A binder for this site on HlyU, a transcriptional activator from Agarivorans, has to grip a surface that is comfortable in water. The site centres on a helix rich in carboxylates, with a little hydrophobic surface among them and a loop alongside. Covering those acidic groups strips away their water, and the antibody Fv has to repay that cost.

The target sequence is: MSIFSALKKMFQAAPVTPKSYPAEVYNEFTIAPQPQSANGQYRVAAQISKTVNGELKEHMFIRSDTCASSDDAAELAMHKCKTFIDQMGDQIFD

The starting Fv is: VH: QVQLVQSGAEVKKPGASVKVSCKASGYTFTSHLIHWVRQAPGQGLEWMGRINPRFGFTKYAPRLQDRVTMTRDTSTSTVYMELSSLRSEDTAVYYCARGSSSSPMDYWGQGTTVTVSS VL: DVVMTQSPLSLPVTLGQPASISCKSSQSLVHNGGGNALHWFQQRPGQSPRRLIYKVSNRSSGVPDRFSGSGSGTDFTLKISRVEAEDVGVYYCMQDLHLPLTFGQGTRLEIK

Modelled complex:
């Protein structure tokens, strides 16, 4: 590895701010992953939203699961959110 | 020395399936996504989908989602792309490429030529 | 799908002269965390694509400093300050903010 490559990797090694992830629509819900950085790990979290009777409803989905990478936490959040929506439907917003 | 080594060229008839492998080495296999991108003769690049090797979760291009399947074997550090119901327009070079949100598609395989002919 | 439009599609250039390739996206590529999800790839004749520049302006390892990228939002540019014979090939922009990931049509760079 050249010294220039090592320097480049240093600037990209640890983002200071949380990584943003694209939202997905699932069964009319919008799921936006928002992994939370904590002590070198990333906690599974996402914002779930849906327009119900003309009003935007929101729920912050948070779980105790953690991953070593933000990308993995975001992907796990997406899958867990889909399961949660399957179980609860609009009751998520109660 | 990150390396992605793909299986060899394939010749198939219309209606058959093809399964292309991509063996990763030189890094922790589960730390990056693997994308599949194809290129028909004389044409540009088309993203087919990607797999997260840690969980096996996939995303497919909508145009292909009913015919493409991506899997992985963590014990051999290998991903697979299977395309079914082949047509002549599926004739292309198929590439695997490694990536993450911080380093998109940073290493590519050598390509696998798939020819579909009657 | 986000459409990535490159111009020109064919770019003949005299050795040692600059070259410029435009890439325009049909949707904004700005991420909420800042930065733009726009990347450039080079495909030399008979070879696999190679990542040249990622996130608009970051050169990949081993890419000469005569290559630079700029732009934001929907308008992006790849520049080569002095074209060399080894730069012959097809250049693609790609976005990875919106699914499916999409490439531009490619710009074929040739030496006059």
């Amino acid at each position: 590895m050249s010294i220039f490559s090592a320097l480049k990797k240093m600037f990209q090694a640890a983002p200071v701010t949380p990584k943003s992830y694209p939202a997905e629509v699932y069964n009319e819900f919008t799921i936006a992953p928002q992994p939370q950085s904590a002590n070198g790990q990333y906690r599974v979290a996402a914002q779930i939203s849906k327009t119900v009777n003309g009003e935007l409803k929101e729920h912050m989905f948070i779980r105790s699961d953690t991953c070593a990478s933000s990308d993995d936490a975001a992907e796990l959040a997406m899958h867990k959110c889909k399961t949660f929506i399957d179980q609860m439907g609009d009751q998520i917003f109660d | 020395q990150v390396q992605l080594v793909q299986s060899g060229a394939e010749v198939k008839k219309p209606g058959a399936s093809v399964k292309v492998s991509c063996k990763a080495s030189g890094y922790t296999f589960t730390s990056h996504l693997i994308h599949w991108v194809r290129q028909a003769p004389g044409q540009g690049l088309e993203w087919m989908g990607r797999i997260n090797p840690r969980f096996g979760f996939t995303k497919y291009a909508p145009r292909l989602q009913d015919r493409v399947t991506m899997t992985r074997d963590t014990s051999t550090s290998t991903v697979y792309m299977e395309l079914s119901s082949l047509r002549s327009e599926d004739t292309a070079v198929y590439y695997c490429a490694r990536g993450s949100s911080s380093s998109p598609m940073d290493y590519w395989g050598q390509g696998t030529t798939v020819t579909v002919s009657s | 799908d986000v459409v990535m439009t490159q111009s020109p599609l064919s770019l003949p250039v005299t050795l040692g002269q600059p070259a410029s390739i435009s890439c325009k996206s049909s949707q904004s590529l700005v991420h909420n965390g800042g930065g733009n999800a726009l990347h450039w790839f080079q495909q030399r004749p008979g070879q696999s694509p190679r990542r040249l520049i990622y996130k608009v302006s970051n050169r990949s390892s081993g890419v000469p400093d005569r290559f630079s990228g700029s732009g934001s939002g929907t308008d992006f540019t790849l520049k080569i300050s002095r074209v060399e014979a080894e730069d012959v090939g097809v250049y693609y922009c790609m976005q990875d903010l919106h699914l499916p990931l999409t490439f531009g049509q490619g710009t074929r760079l040739e030496i006059k």

Numbering runs sequentially along each chain. H: and L: mark the binder's heavy and light chains, and target residues have no prefix. All structures and effects here are computed, and none is confirmed by experiment. Each variant is built on the best design so far, the reference, and compared with it.

We begin with S to K at position H:101 in CDR-H3, where the serine hydrogen-bonds to D71 through both side chain and backbone. The predicted complex is about as tight as the reference's. The pose shifts, and the lysine lies against D71 without those hydrogen bonds or a salt bridge. The new contact may roughly offset the lost ones, and serine stays.

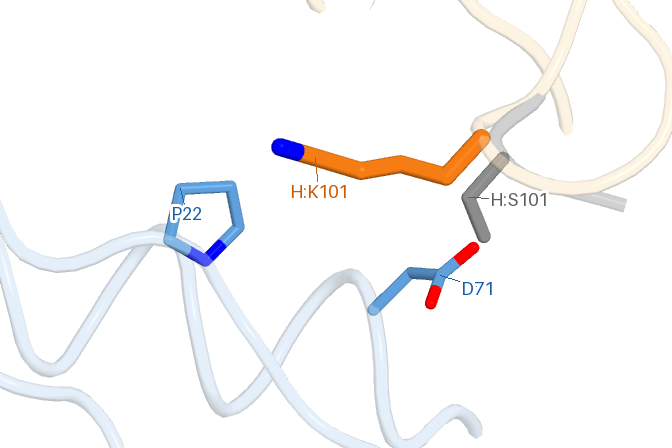
S to K at H:101 is shown near P22 and D71, with the old side chain gray, the new one orange and target residues blue. These views use one predicted model apiece and draw its polar contacts as dashes; a bond that most other predictions lack is treated as absent in the text.

Next door, S to Y at position H:100 replaces a serine that only grazes D71. This variant's predicted engagement with the target fades sharply. No reliable pose emerges, so I can only suspect that there is too little room for a ring.

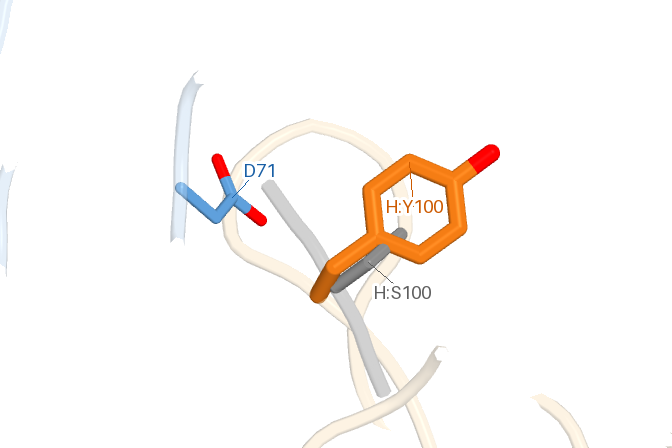
S to Y at H:100 is overlaid on the reference pose beside D71.

In CDR-H2, F to Y at position H:57 adds a hydroxyl to a ring that rests on E75 and H79 of the target helix. The swap is expected to lower affinity. The variant cannot be placed with confidence, but the hydroxyl may crowd the helix or lose its water without finding a partner.

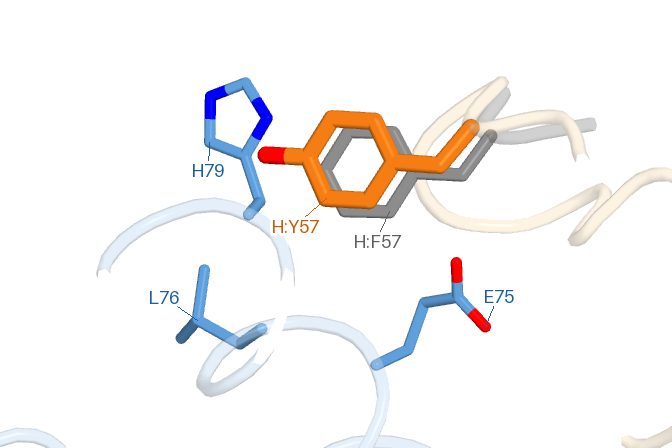
F to Y at H:57 is shown with target residues E75, L76 and H79.

F to L at position H:57 trades the same ring for a branched aliphatic group. The modelled complex is much looser than with the reference, and its geometry is uncertain. Hydrophobicity alone seems insufficient, perhaps because leucine lacks the reach and flat face to cover both E75 and H79.

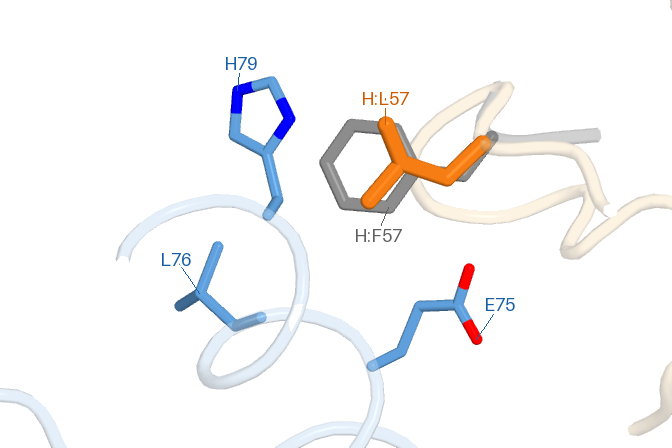
F to L at H:57 appears beside target residues E75, L76 and H79.

F to H at position H:57 offers those helix residues a smaller, polar aromatic ring. Predicted engagement falls steeply. With no dependable pose to inspect, my inference is that flatness is also insufficient, since imidazole covers less surface and costs more to desolvate.

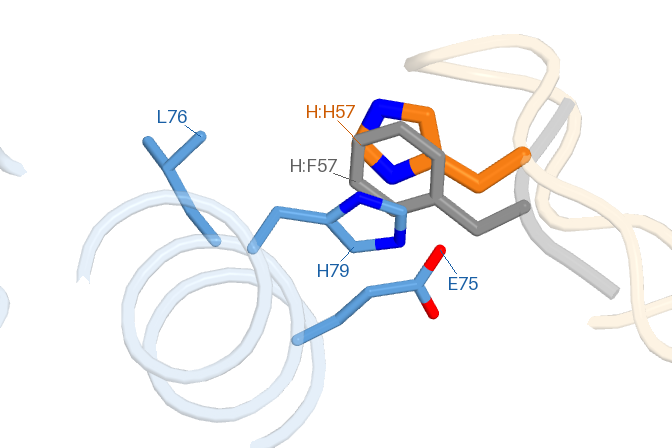
F to H at H:57 is drawn with the target's E75, L76 and H79.

F to E at position H:57 puts a carboxylate where the phenyl ring meets E75 and H79. This is expected to reduce affinity greatly, and the binder finds no convincing placement. Repulsion from E75 plausibly compounds the loss of ring packing.

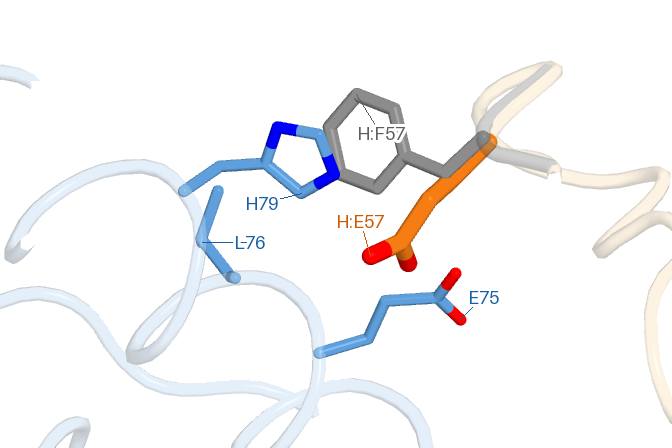
F to E at H:57 is laid onto the reference pose near the target's E75, L76 and H79.

Over in CDR-L1, H to T at position L:31 changes a histidine that leans on S20 in the target loop. The modelled complex is likely no different in strength from the reference's. Threonine also rests on S20, suggesting that this contact does not need imidazole. The reference keeps histidine.

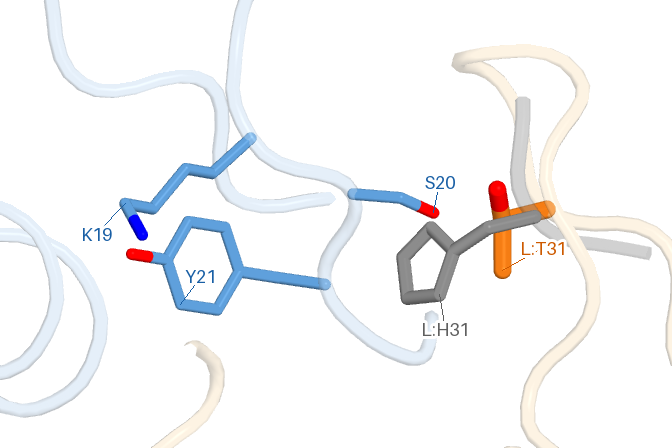
H to T at L:31 is shown with K19, S20 and Y21.

F to N at position H:57 replaces the ring over E75 and H79 with a small neutral amide. Engagement is predicted to weaken severely, and no trustworthy pose results. Since asparagine brings no charge, lost nonpolar surface is the likelier cause, and phenylalanine stays.

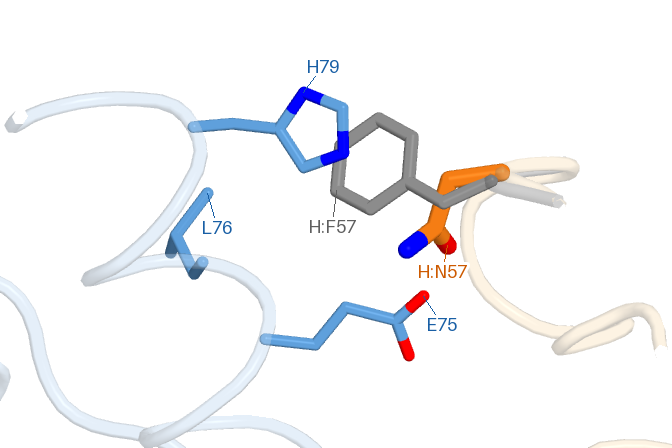
F to N at H:57 is superposed on the reference pose with the target's E75, L76 and H79.

H to I at position L:31 makes the side chain touching S20 purely hydrophobic. The swap is expected to leave affinity essentially intact. Isoleucine maintains the contact, so polarity seems to matter little here, and the reference is unchanged.

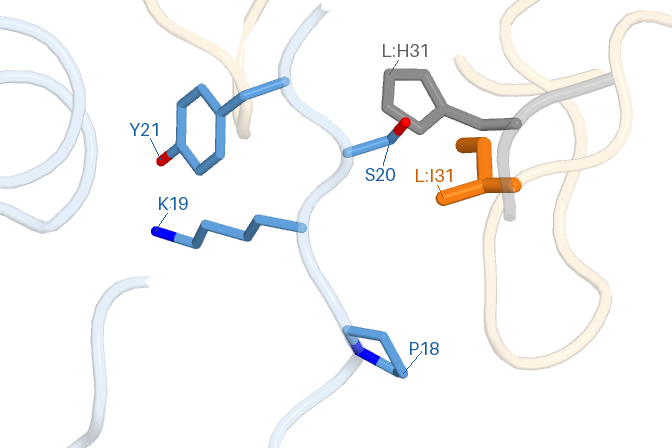
H to I at L:31 appears alongside P18, K19, S20 and Y21.

R to N at position H:54 in CDR-H2 removes an arginine that forms a salt bridge with D72. The complex is predicted to be tighter than with the reference. Asparagine hydrogen-bonds to D72, the pose shifts, and L:L97 comes to rest on P22. A long, flexible arginine is costly to immobilize, and the shorter amide may let the Fv seat better while still serving the carboxylate. This variant becomes the reference.

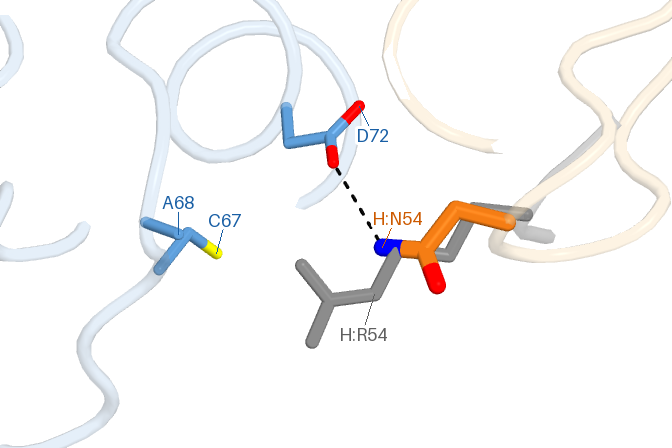
R to N at H:54 is shown with C67, A68 and D72.

In CDR-H1, L to W at position H:33 enlarges a residue that scarcely reaches E75. Predicted engagement intensifies. The tryptophan packs against D71 and E75 and hydrogen-bonds to E75, while the salt bridge from H:R50 to E75 and the contact of L:L97 with P22 both disappear. Indole apparently outweighs those losses by covering the acidic side chains while supplying an NH donor. The swap is carried forward alongside H:N54.

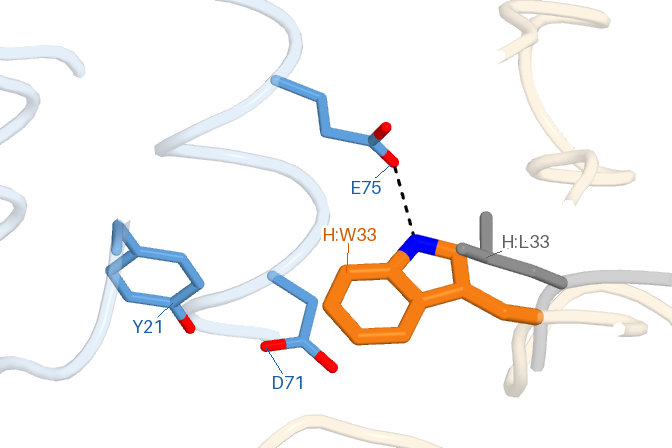
L to W at H:33 is drawn with Y21, D71 and E75.

W to F at position H:33 replaces that indole, packed on D71 and bonded to E75, with a ring that has no donor. Affinity is expected to drop far below that of the new reference. Phenylalanine still lies against both acids, but the hydrogen bond is gone and the pose moves. The likely penalty is covering a carboxylate without giving it a partner.

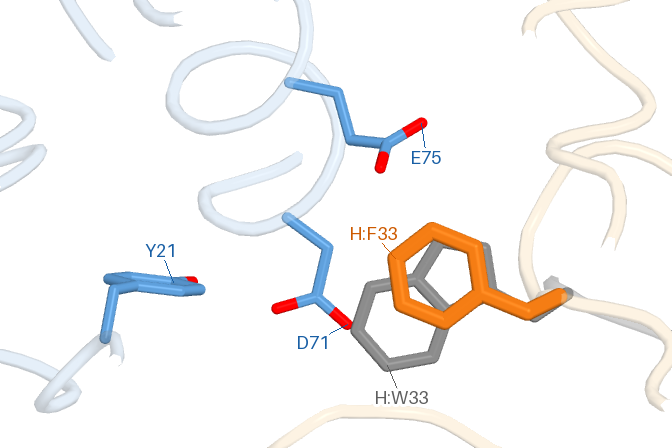
W to F at H:33 appears with Y21, D71 and E75.

F to W at position H:55 enlarges a CDR-H2 ring that sits against D72 and L76 in the reference. The computed complex is far looser. Its pose is too uncertain to read, though the indole may simply be too bulky for this stretch of helix.

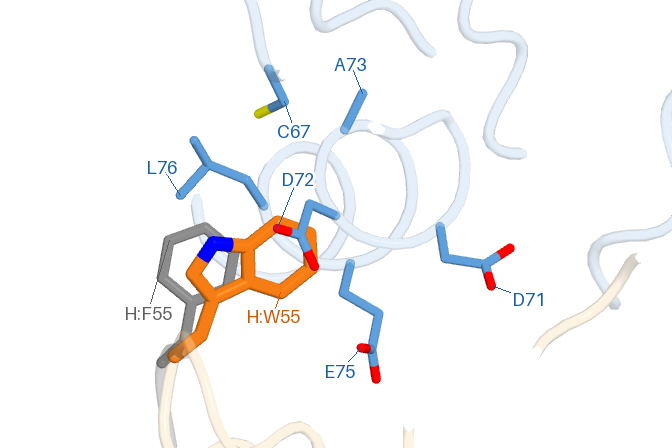
F to W at H:55 is overlaid on the reference pose among C67, D71, D72, A73, E75 and L76.

W to M at position H:33 puts a flexible thioether in place of the indole that covers D71 and E75. Modelled engagement fades. Methionine only brushes E75, and the H:R50 salt bridge to E75 returns. That restored partner may explain why methionine costs less than phenylalanine, but tryptophan stays.

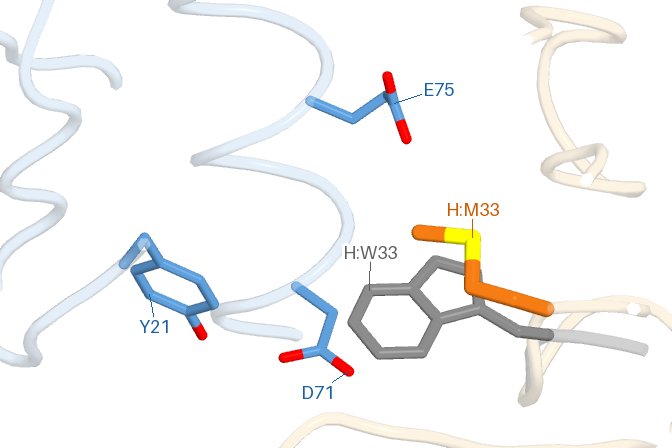
W to M at H:33 is shown beside Y21, D71 and E75.

H to L at position L:31 exchanges the histidine on S20 for another aliphatic residue. Affinity is expected to hold steady. Leucine meets S20 as threonine and isoleucine do, consistent with an undemanding contact, and histidine is retained.

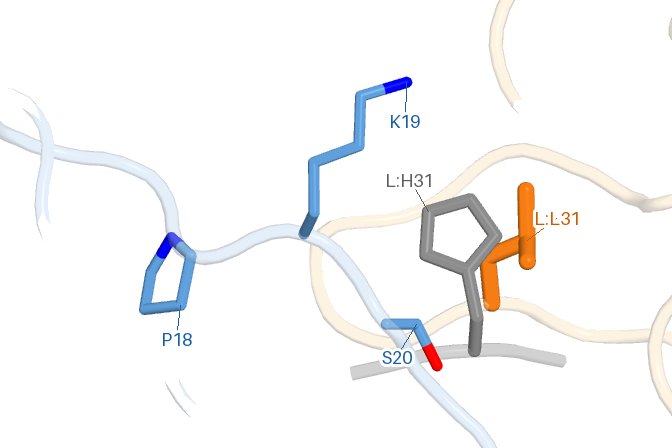
H to L at L:31 is drawn with P18, K19 and S20.

G to V at position L:34 adds a side chain to a CDR-L1 residue with no persistent target contact. The predicted complex is tighter than with the reference. Valine itself only skims S20, but L:H31 now also packs against Y21. The benefit may be indirect, with the β-branched residue restricting a flexible loop and positioning its neighbour. The swap is kept.

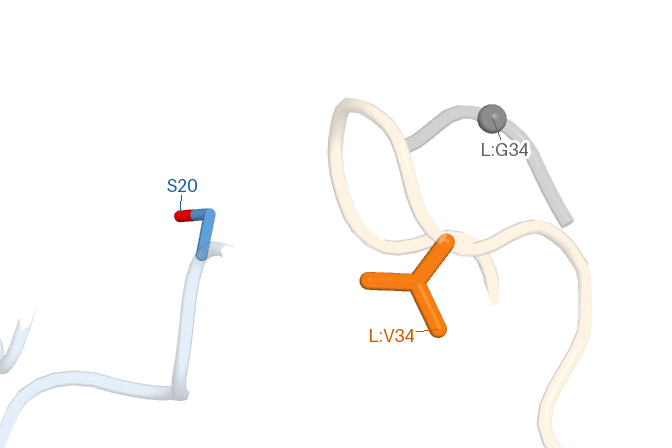
G to V at L:34 is shown near S20, with the earlier binder laid onto the new pose.

The best design overall combines R to N at H:54, L to W at H:33 and G to V at L:34. It is predicted to bind far better than the start, with moderate confidence in the modelled interface.

Its sequence is: VH: QVQLVQSGAEVKKPGASVKVSCKASGYTFTSHWIHWVRQAPGQGLEWMGRINPNFGFTKYAPRLQDRVTMTRDTSTSTVYMELSSLRSEDTAVYYCARGSSSSPMDYWGQGTTVTVSS VL: DVVMTQSPLSLPVTLGQPASISCKSSQSLVHNGVGNALHWFQQRPGQSPRRLIYKVSNRSSGVPDRFSGSGSGTDFTLKISRVEAEDVGVYYCMQDLHLPLTFGQGTRLEIK

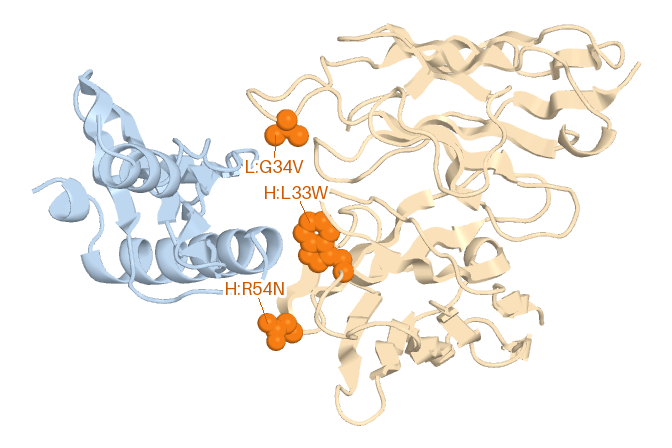
The whole final complex has the target in pale blue, the binder in pale orange and the side chains that differ from the start as orange spheres.

For this target, the predictions favor neutral hydrogen-bond donors and well-fitted aromatic rings along the acidic helix. H:W33 covers D71 and E75 while bonding to E75, H:N52 bonds to D72 and E75, H:N54 to D72, and H:S101 to D71 and the loop's K19. Phenylalanine is preferred at H:55, over D72 and L76, and at H:57, over E75, L76 and H79. H:K59 pairs with E24, though it lies near the like-charged K82 and no variant tests its value. At the loop from S20 to P22, L:31 accepts varied side chains, at least with glycine at L:34, and valine is favored over that glycine.

The predictions argue against bulkier residues at H:100 and H:55, against polar, charged or aliphatic replacements at H:57, and against a ring without a donor at H:33. Nor do they reward positive charge simply because the helix is acidic: lysine at H:101 gains nothing, and asparagine outdoes arginine at H:54. What they favor is a side chain that fits closely and gives a covered carboxylate a hydrogen bond in return.